Substitutions in a nanobody designed against a phage transglycosylase SLT domain

The starting design is a 119-residue nanobody (VHH) that meets its target with all three CDRs and part of its framework. The target is a transglycosylase SLT domain-containing protein from an uncultured Caudovirales phage, and the sequence used may be a single domain of it. All structures and binding effects described here are inferred by computation rather than observed.

Target sequence: MLEKLLLLLAPTYVEQEKKVEITAVRQYVREQYSATQWKCIDELWQRESSWRTRNKPWRARNESSGAYGIPQALPASKMVSHGVDFTTNPITQVRWGMDYITKRYNTPCEALAFHNRKGWY

Starting nanobody sequence: QVKLQESGGGLVQPGESLTLSCAVSVRLTDNIVLGWYRQAPGKQREMVASIALDGSSSYLDSVKGRFTVSRDNTKNTVKLQMNSLKPEDTAIYYCNALDFTRTGLYPYWGQGTQVTVSS

A model of the two together, with the target as the first chain:
Amino acid sequence: MLEKLLLLLAPTYVEQEKKVEITAVRQYVREQYSATQWKCIDELWQRESSWRTRNKPWRARNESSGAYGIPQALPASKMVSHGVDFTTNPITQVRWGMDYITKRYNTPCEALAFHNRKGWY
Amino acid sequence: QVKLQESGGGLVQPGESLTLSCAVSVRLTDNIVLGWYRQAPGKQREMVASIALDGSSSYLDSVKGRFTVSRDNTKNTVKLQMNSLKPEDTAIYYCNALDFTRTGLYPYWGQGTQVTVSS
């Protein structure tokens, strides 16, 4: 009883959301690519996290697999390398996602082509 | 059934070091991110350091170069080495485990351990 009461009095954690409009995040990513590669990454991340239409796509989570955020990182822990704020900062997430695509597929369009064949990237 | 238990807090002088330790009683998977958070009086809790199973880590900018997070997978522990401590590092430090496959992103918190750096 006392132990349960002490747990109710423990400090609560409330995540601090970065105030960033998704339109600004998409513009940031767009500026990194040619028009062709931009269209591929934009479509890829629309399929992954609905980033054009979802409210807070940086919080998108597949609860069964644990895939997380705009890029749907799996495991989500891969994003740790890009910042402690990866759970709440869409810029941290897209920076990780672009590095991942470059390292694994070289280009967004190759990543999208892989996704078309496998349903994941 | 998951338990996190911190130890190693205390009172120190500016410039001194402390090592915090956290015993983790959950099986670690790639879906778990371990971390250290702190909360100073009258302030919101902030993320200090995070570490993934593969050893990848990152830090709050104000502690980079002074703090080091590490883990020992054989002992299921995570540590925070805090060097060159400053009065502004005074806070309750919490060990935490993120689990991306569970309801709620932050299901596991320790009780906290007090670190006080005299001013």

Residues are numbered sequentially along each chain, without an antibody numbering scheme. In CDR3, Phe100 lies among target Gly66, Tyr68, Ala76, Phe86 and Thr87, while the loop's backbone hydrogen-bonds to target Arg61. CDR1 and CDR2 cover the target's surface from Pro75 to Val84, which includes a short helical stretch. Framework residues Tyr37, Arg45 and Trp109 rest against target Tyr13, and Gln44 hydrogen-bonds to target Gln16. Each trial applies nanobody substitutions to the baseline, the best design up to that point.

Trial 1 makes F100Y in CDR3. Following this substitution, the complex with the target is predicted to be far less stable. Phe100 packs into its largely nonpolar site and hydrogen-bonds to target Arg61 through its backbone, whereas the tyrosine variant cannot be placed reliably. The site may lack room or a polar partner for the added hydroxyl.

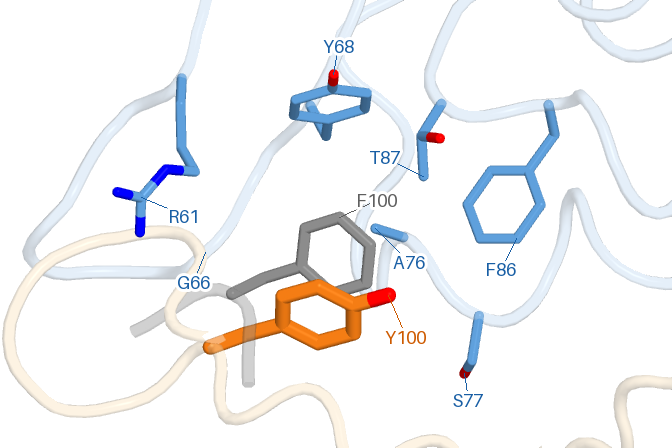
F100Y overlaid on the baseline pose, with the old side chain gray, the new one orange and target residues, including Arg61, Tyr68 and Phe86, blue. In every panel, a dashed line is a polar contact in that particular model; some don't hold up in repeat predictions, and the text doesn't count them.

Trial 2 combines N31V in CDR1, S56D in CDR2 and F100L. The variant is predicted to bind far more weakly than the baseline, and no dependable pose emerges. Asn31 only grazes target Ser65, Gly66, Leu74 and Pro75, and Ser56 only grazes target Val80. Phe100 has the most contact to lose, although this trial alone cannot assign the cause.

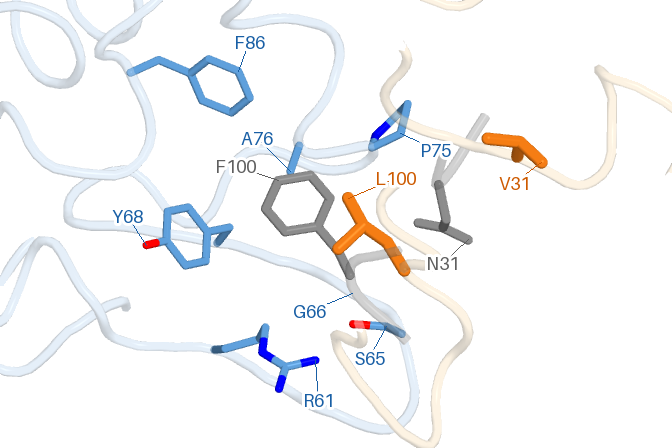
F100L and N31V overlaid on the baseline pose, near target Ser65, Tyr68, Pro75 and Phe86.

Trial 3 makes F100L alone. Under this substitution, predicted binding is far worse, again without a reliable pose, so it is enough to account for the previous result. Leucine is hydrophobic but smaller and branched, and probably cannot reproduce the fit of a flat ring against target Tyr68 and Phe86.

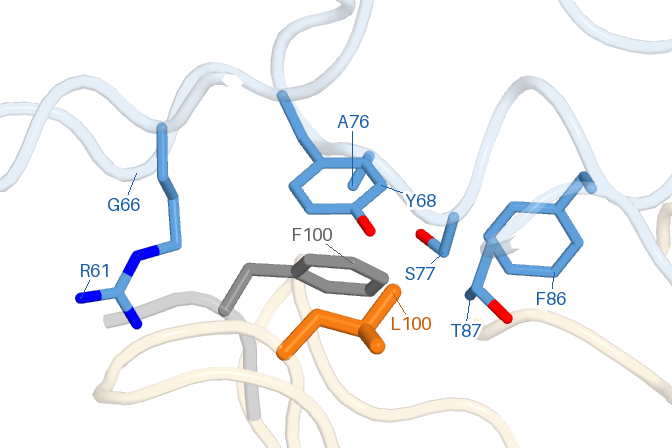
F100L beside target Arg61, Tyr68, Ala76 and Phe86.

Trial 4 makes V33Q in CDR1. The modelled complex is much less stable, and the binding position becomes uncertain. Val33 packs against target Ser77 and Val80, where a longer, polar glutamine may be hard to accommodate.

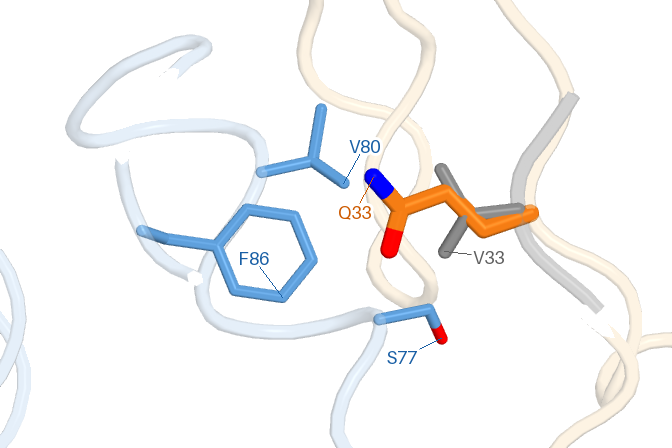
V33Q overlaid on the baseline pose, with target Ser77, Val80 and Phe86.

Trial 5 makes S58N in CDR2. It seems from the prediction that this variant binds far less strongly, with no trustworthy pose. Ser58 hydrogen-bonds to the backbone of target Val80 and Val84 and lies against Gly83. Asparagine can also form hydrogen bonds, but its larger amide may not fit so close to the target's main chain.

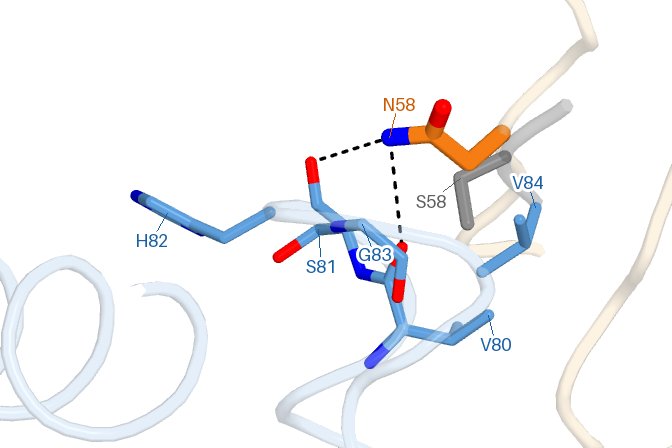
S58N beside the target segment from Val80 to Val84.

Trial 6 pairs T103R with G104E in CDR3. Under these substitutions, binding is predicted to be better. Both original residues merely brush target Arg61. Arg103 now hydrogen-bonds to it through its backbone, while Glu104 makes no persistent contact. The new bond suggests a better-seated loop, although the two effects cannot be separated. Both substitutions enter the baseline.

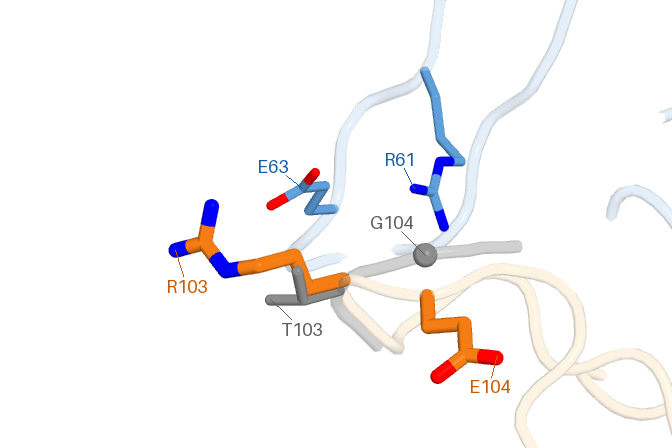
T103R and G104E with target Arg61 and Glu63.

Trial 7 makes Y106H in CDR3. Following it, the computed complex is less stable. Tyr106 packs against target Tyr13 and Glu15 and hydrogen-bonds to the latter, but the shorter histidine holds no lasting contact, presumably for lack of reach. A new contact between nanobody Val33 and target Phe86 does not make up the difference, and tyrosine stays.

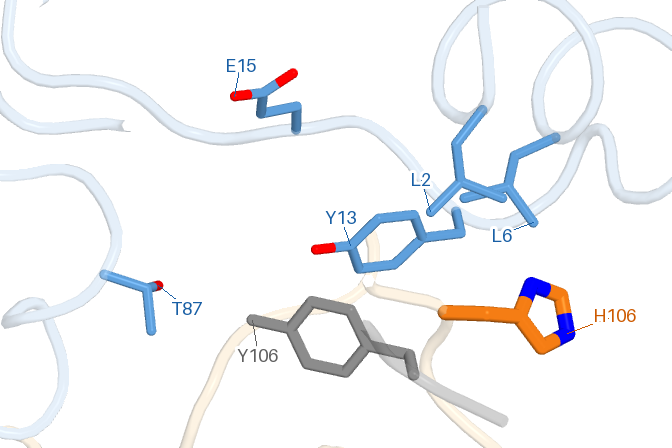
Y106H with target residues including Tyr13, Glu15 and Thr87.

Trial 8 makes S58M. This variant is expected to bind much more weakly than the baseline and has no well-defined pose. Methionine removes the hydroxyl that bonds to the backbone of target Val80 and Val84. Like asparagine, it also adds bulk where space appears limited.

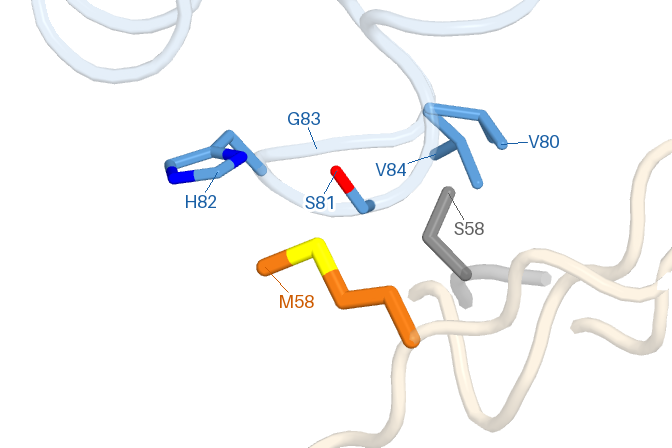
S58M near target Val80, Gly83 and Val84.

Trial 9 makes S50V in CDR2. Under this substitution, modelled binding improves. Ser50 scarcely reaches target Val80 and Val84, whereas valine packs against both, plausibly filling a gap between nonpolar surfaces. Nearby, nanobody Val33 gains contact with target Phe86, and Ser58 trades its hydrogen bond to the backbone of target Val84 for one to Gly83. Val50 is carried forward.

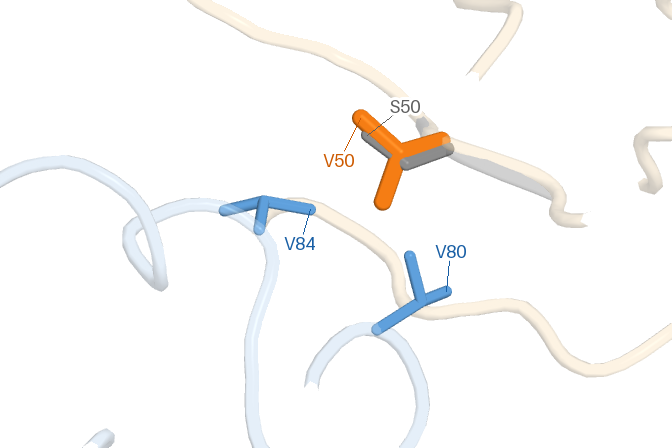
S50V with target Val80 and Val84.

Trial 10 combines V33P with L105I in CDR3. The predicted complex is far less stable, and its arrangement is unresolved. In the baseline, Val33 contacts target Ser77, Val80 and Phe86, and Leu105 rests on target Tyr68. Proline constrains the backbone and isoleucine moves the side-chain branch closer to it, so either could disturb the fit.

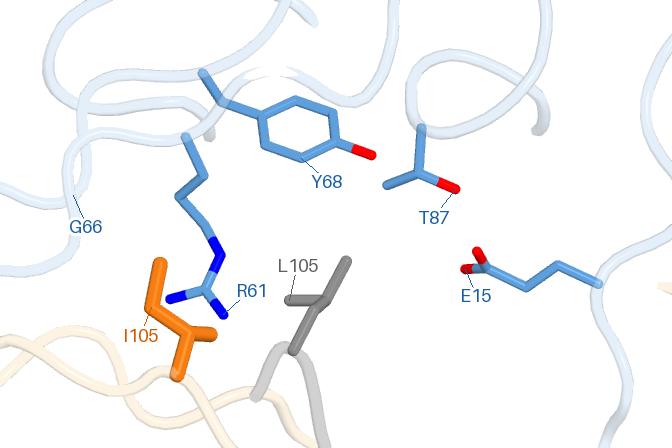
L105I overlaid on the baseline pose, near target Arg61 and Tyr68.

Trial 11 combines S58G with L98E and R102L in CDR3. The variant is predicted to bind far less strongly and cannot be positioned with confidence. Glycine gives up the Ser58 hydroxyl, glutamate puts a charge where Leu98 lightly touches target Thr87, and leucine replaces an arginine whose backbone bonds to target Arg61. Any of these could contribute.

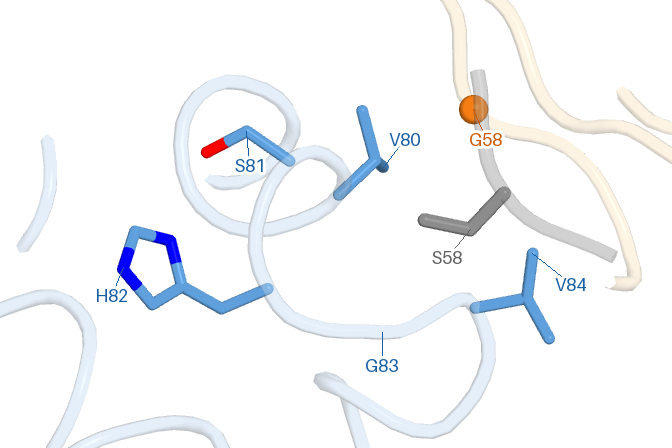
S58G beside the target segment from Val80 to Val84.

Trial 12 combines V50A, F100M and R103T. Under these substitutions, predicted binding is far worse. Ala50 hardly reaches target Val80 and Val84, and Thr103 loses the backbone bond to target Arg61 and the packing on Glu63 that Arg103 makes in this baseline. Met100 keeps most of the phenylalanine's contacts but misses target Gly66. The Ser58 bond also shifts from target Gly83 back to Val84. The loss may reflect looser packing at several sites together.

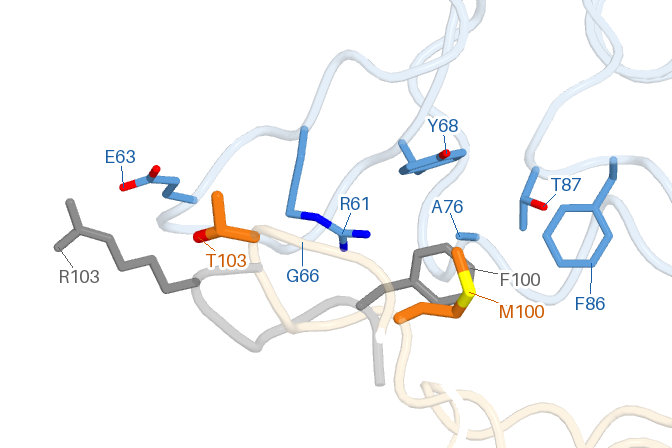
F100M and R103T with target residues including Arg61, Glu63, Gly66 and Tyr68.

Trial 13 makes V33R. Following it, the complex is computed to be much less stable, with no credible pose. Arginine brings a long, charged side chain to the compact site formed by target Ser77, Val80 and Phe86. As with glutamine, both size and polarity are plausible obstacles.

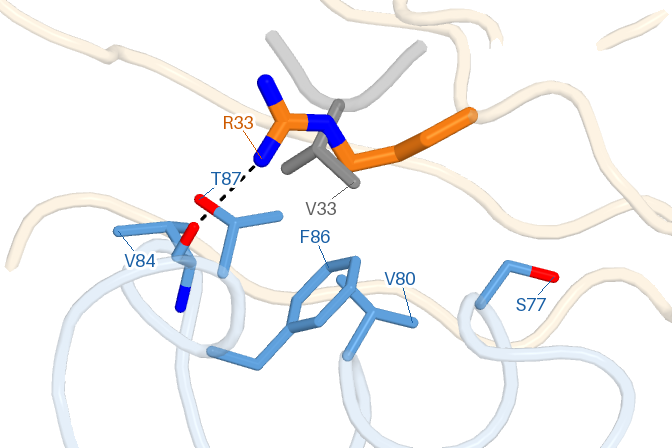
V33R near target Ser77, Val80 and Phe86.

Trial 14 pairs S58P with R102S. It seems that this variant binds far more weakly in the model, which finds no settled pose. Proline cannot supply the Ser58 bonds to the backbone of target Val80 and Gly83, and it may distort CDR2. Serine could in principle keep the backbone bond that Arg102 makes to target Arg61, but its effect is not isolated.

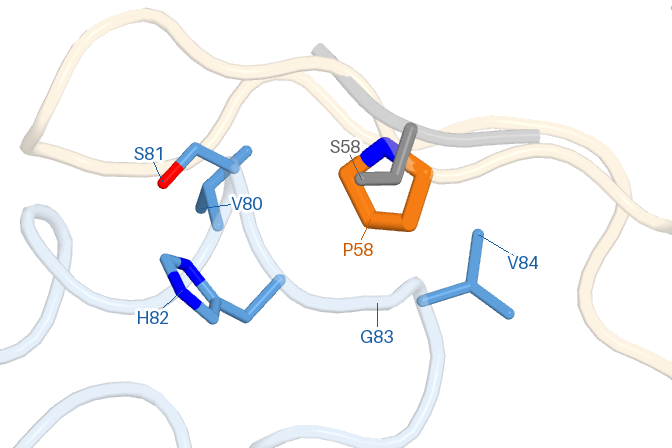
S58P overlaid on the baseline pose, near target Val80, Gly83 and Val84.

Trial 15 combines D30E in CDR1 with V50S and S58A. Under these substitutions, binding is predicted to be worse. Glu30 preserves the aspartate's packing on target Pro75 and its backbone bond to Ser77. Ser50 withdraws from target Val80 and Val84, and nanobody Val33 loses target Phe86, reversing gains from trial 9. Ala58 packs against target Val80, Gly83 and Val84 without hydrogen bonds. A pose can therefore survive without the hydroxyl, though the cost of removing it remains unclear.

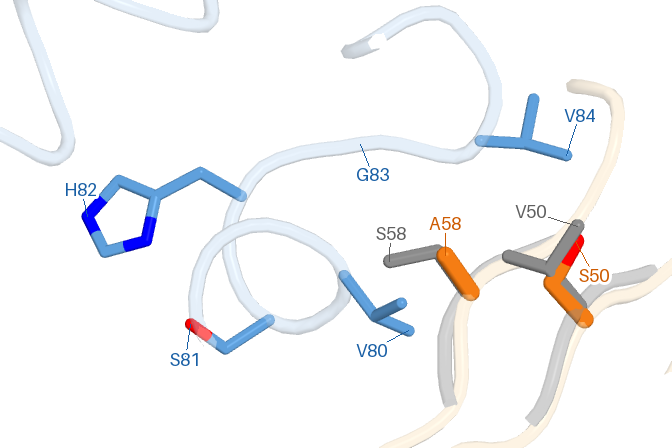
S58A and V50S beside the target segment from Val80 to Val84.

Trial 16 combines D30E, L98I and E104A. Following these substitutions, the complex is predicted to be more stable. Glu30 again keeps the contacts with target Pro75 and Ser77, Ile98 skims target Phe86 as well as Thr87, and Ala104 has no sustained contact where Glu104 brushed target Arg61. Nanobody Leu105 regains the packing on Arg61 that it had at the start. These small shifts do not clearly explain the gain, and all three substitutions are kept together.

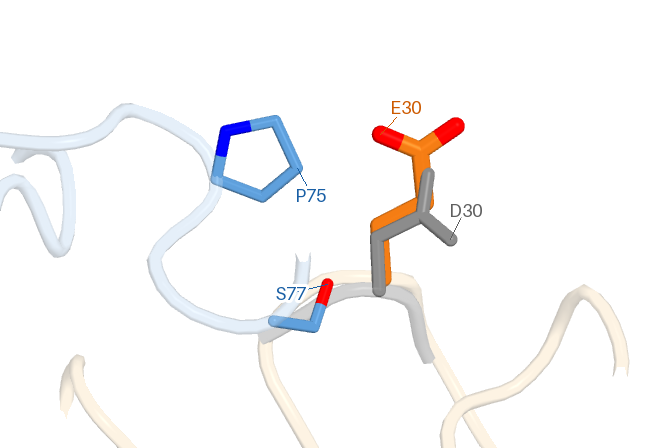
D30E with target Pro75 and Ser77.

The design from trial 16 is the best overall. It differs from the start by D30E, S50V, L98I, T103R and G104A, has a confidently modelled interface, and is predicted to bind far better than the starting design.

Final nanobody sequence: QVKLQESGGGLVQPGESLTLSCAVSVRLTENIVLGWYRQAPGKQREMVAVIALDGSSSYLDSVKGRFTVSRDNTKNTVKLQMNSLKPEDTAIYYCNAIDFTRRALYPYWGQGTQVTVSS

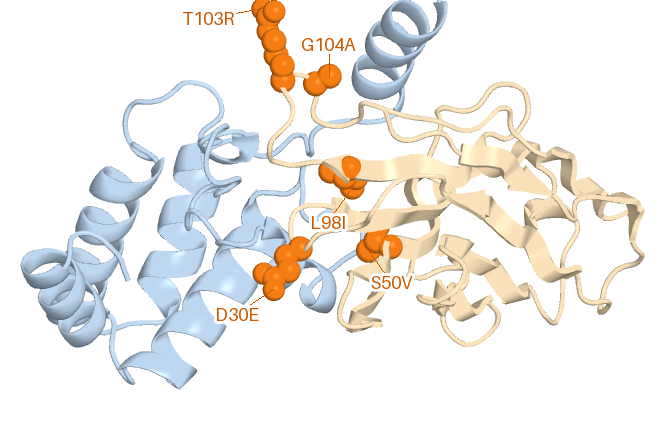
The final complex, with the target pale blue, the nanobody pale orange and side chains that differ from the start as orange spheres.

For this target, the predictions favor phenylalanine at nanobody position 100, set among target Gly66, Tyr68, Ala76, Phe86 and Thr87. They favor compact hydrophobic side chains, Val33 and Val50, against the patch formed by target Val80, Val84 and Phe86, and a small hydrogen-bonding serine at 58 against the target's backbone. In the best design, the backbones of Phe100, Arg102 and Arg103 engage target Arg61, Leu105 packs on target Arg61 and Tyr68, and Tyr106 reaches target Glu15 and now hydrogen-bonds to Thr87. Framework Gln44, Arg45 and Met47 extend the interface to target Gln16, Tyr13 and Val84, respectively, although these positions are untested. Positions 30, 98 and 104 appear more accommodating, on the evidence of combined substitutions only. The predictions argue against tyrosine or leucine at 100, long polar or charged residues at 33, larger side chains at 58, a return to serine at 50, and histidine at 106.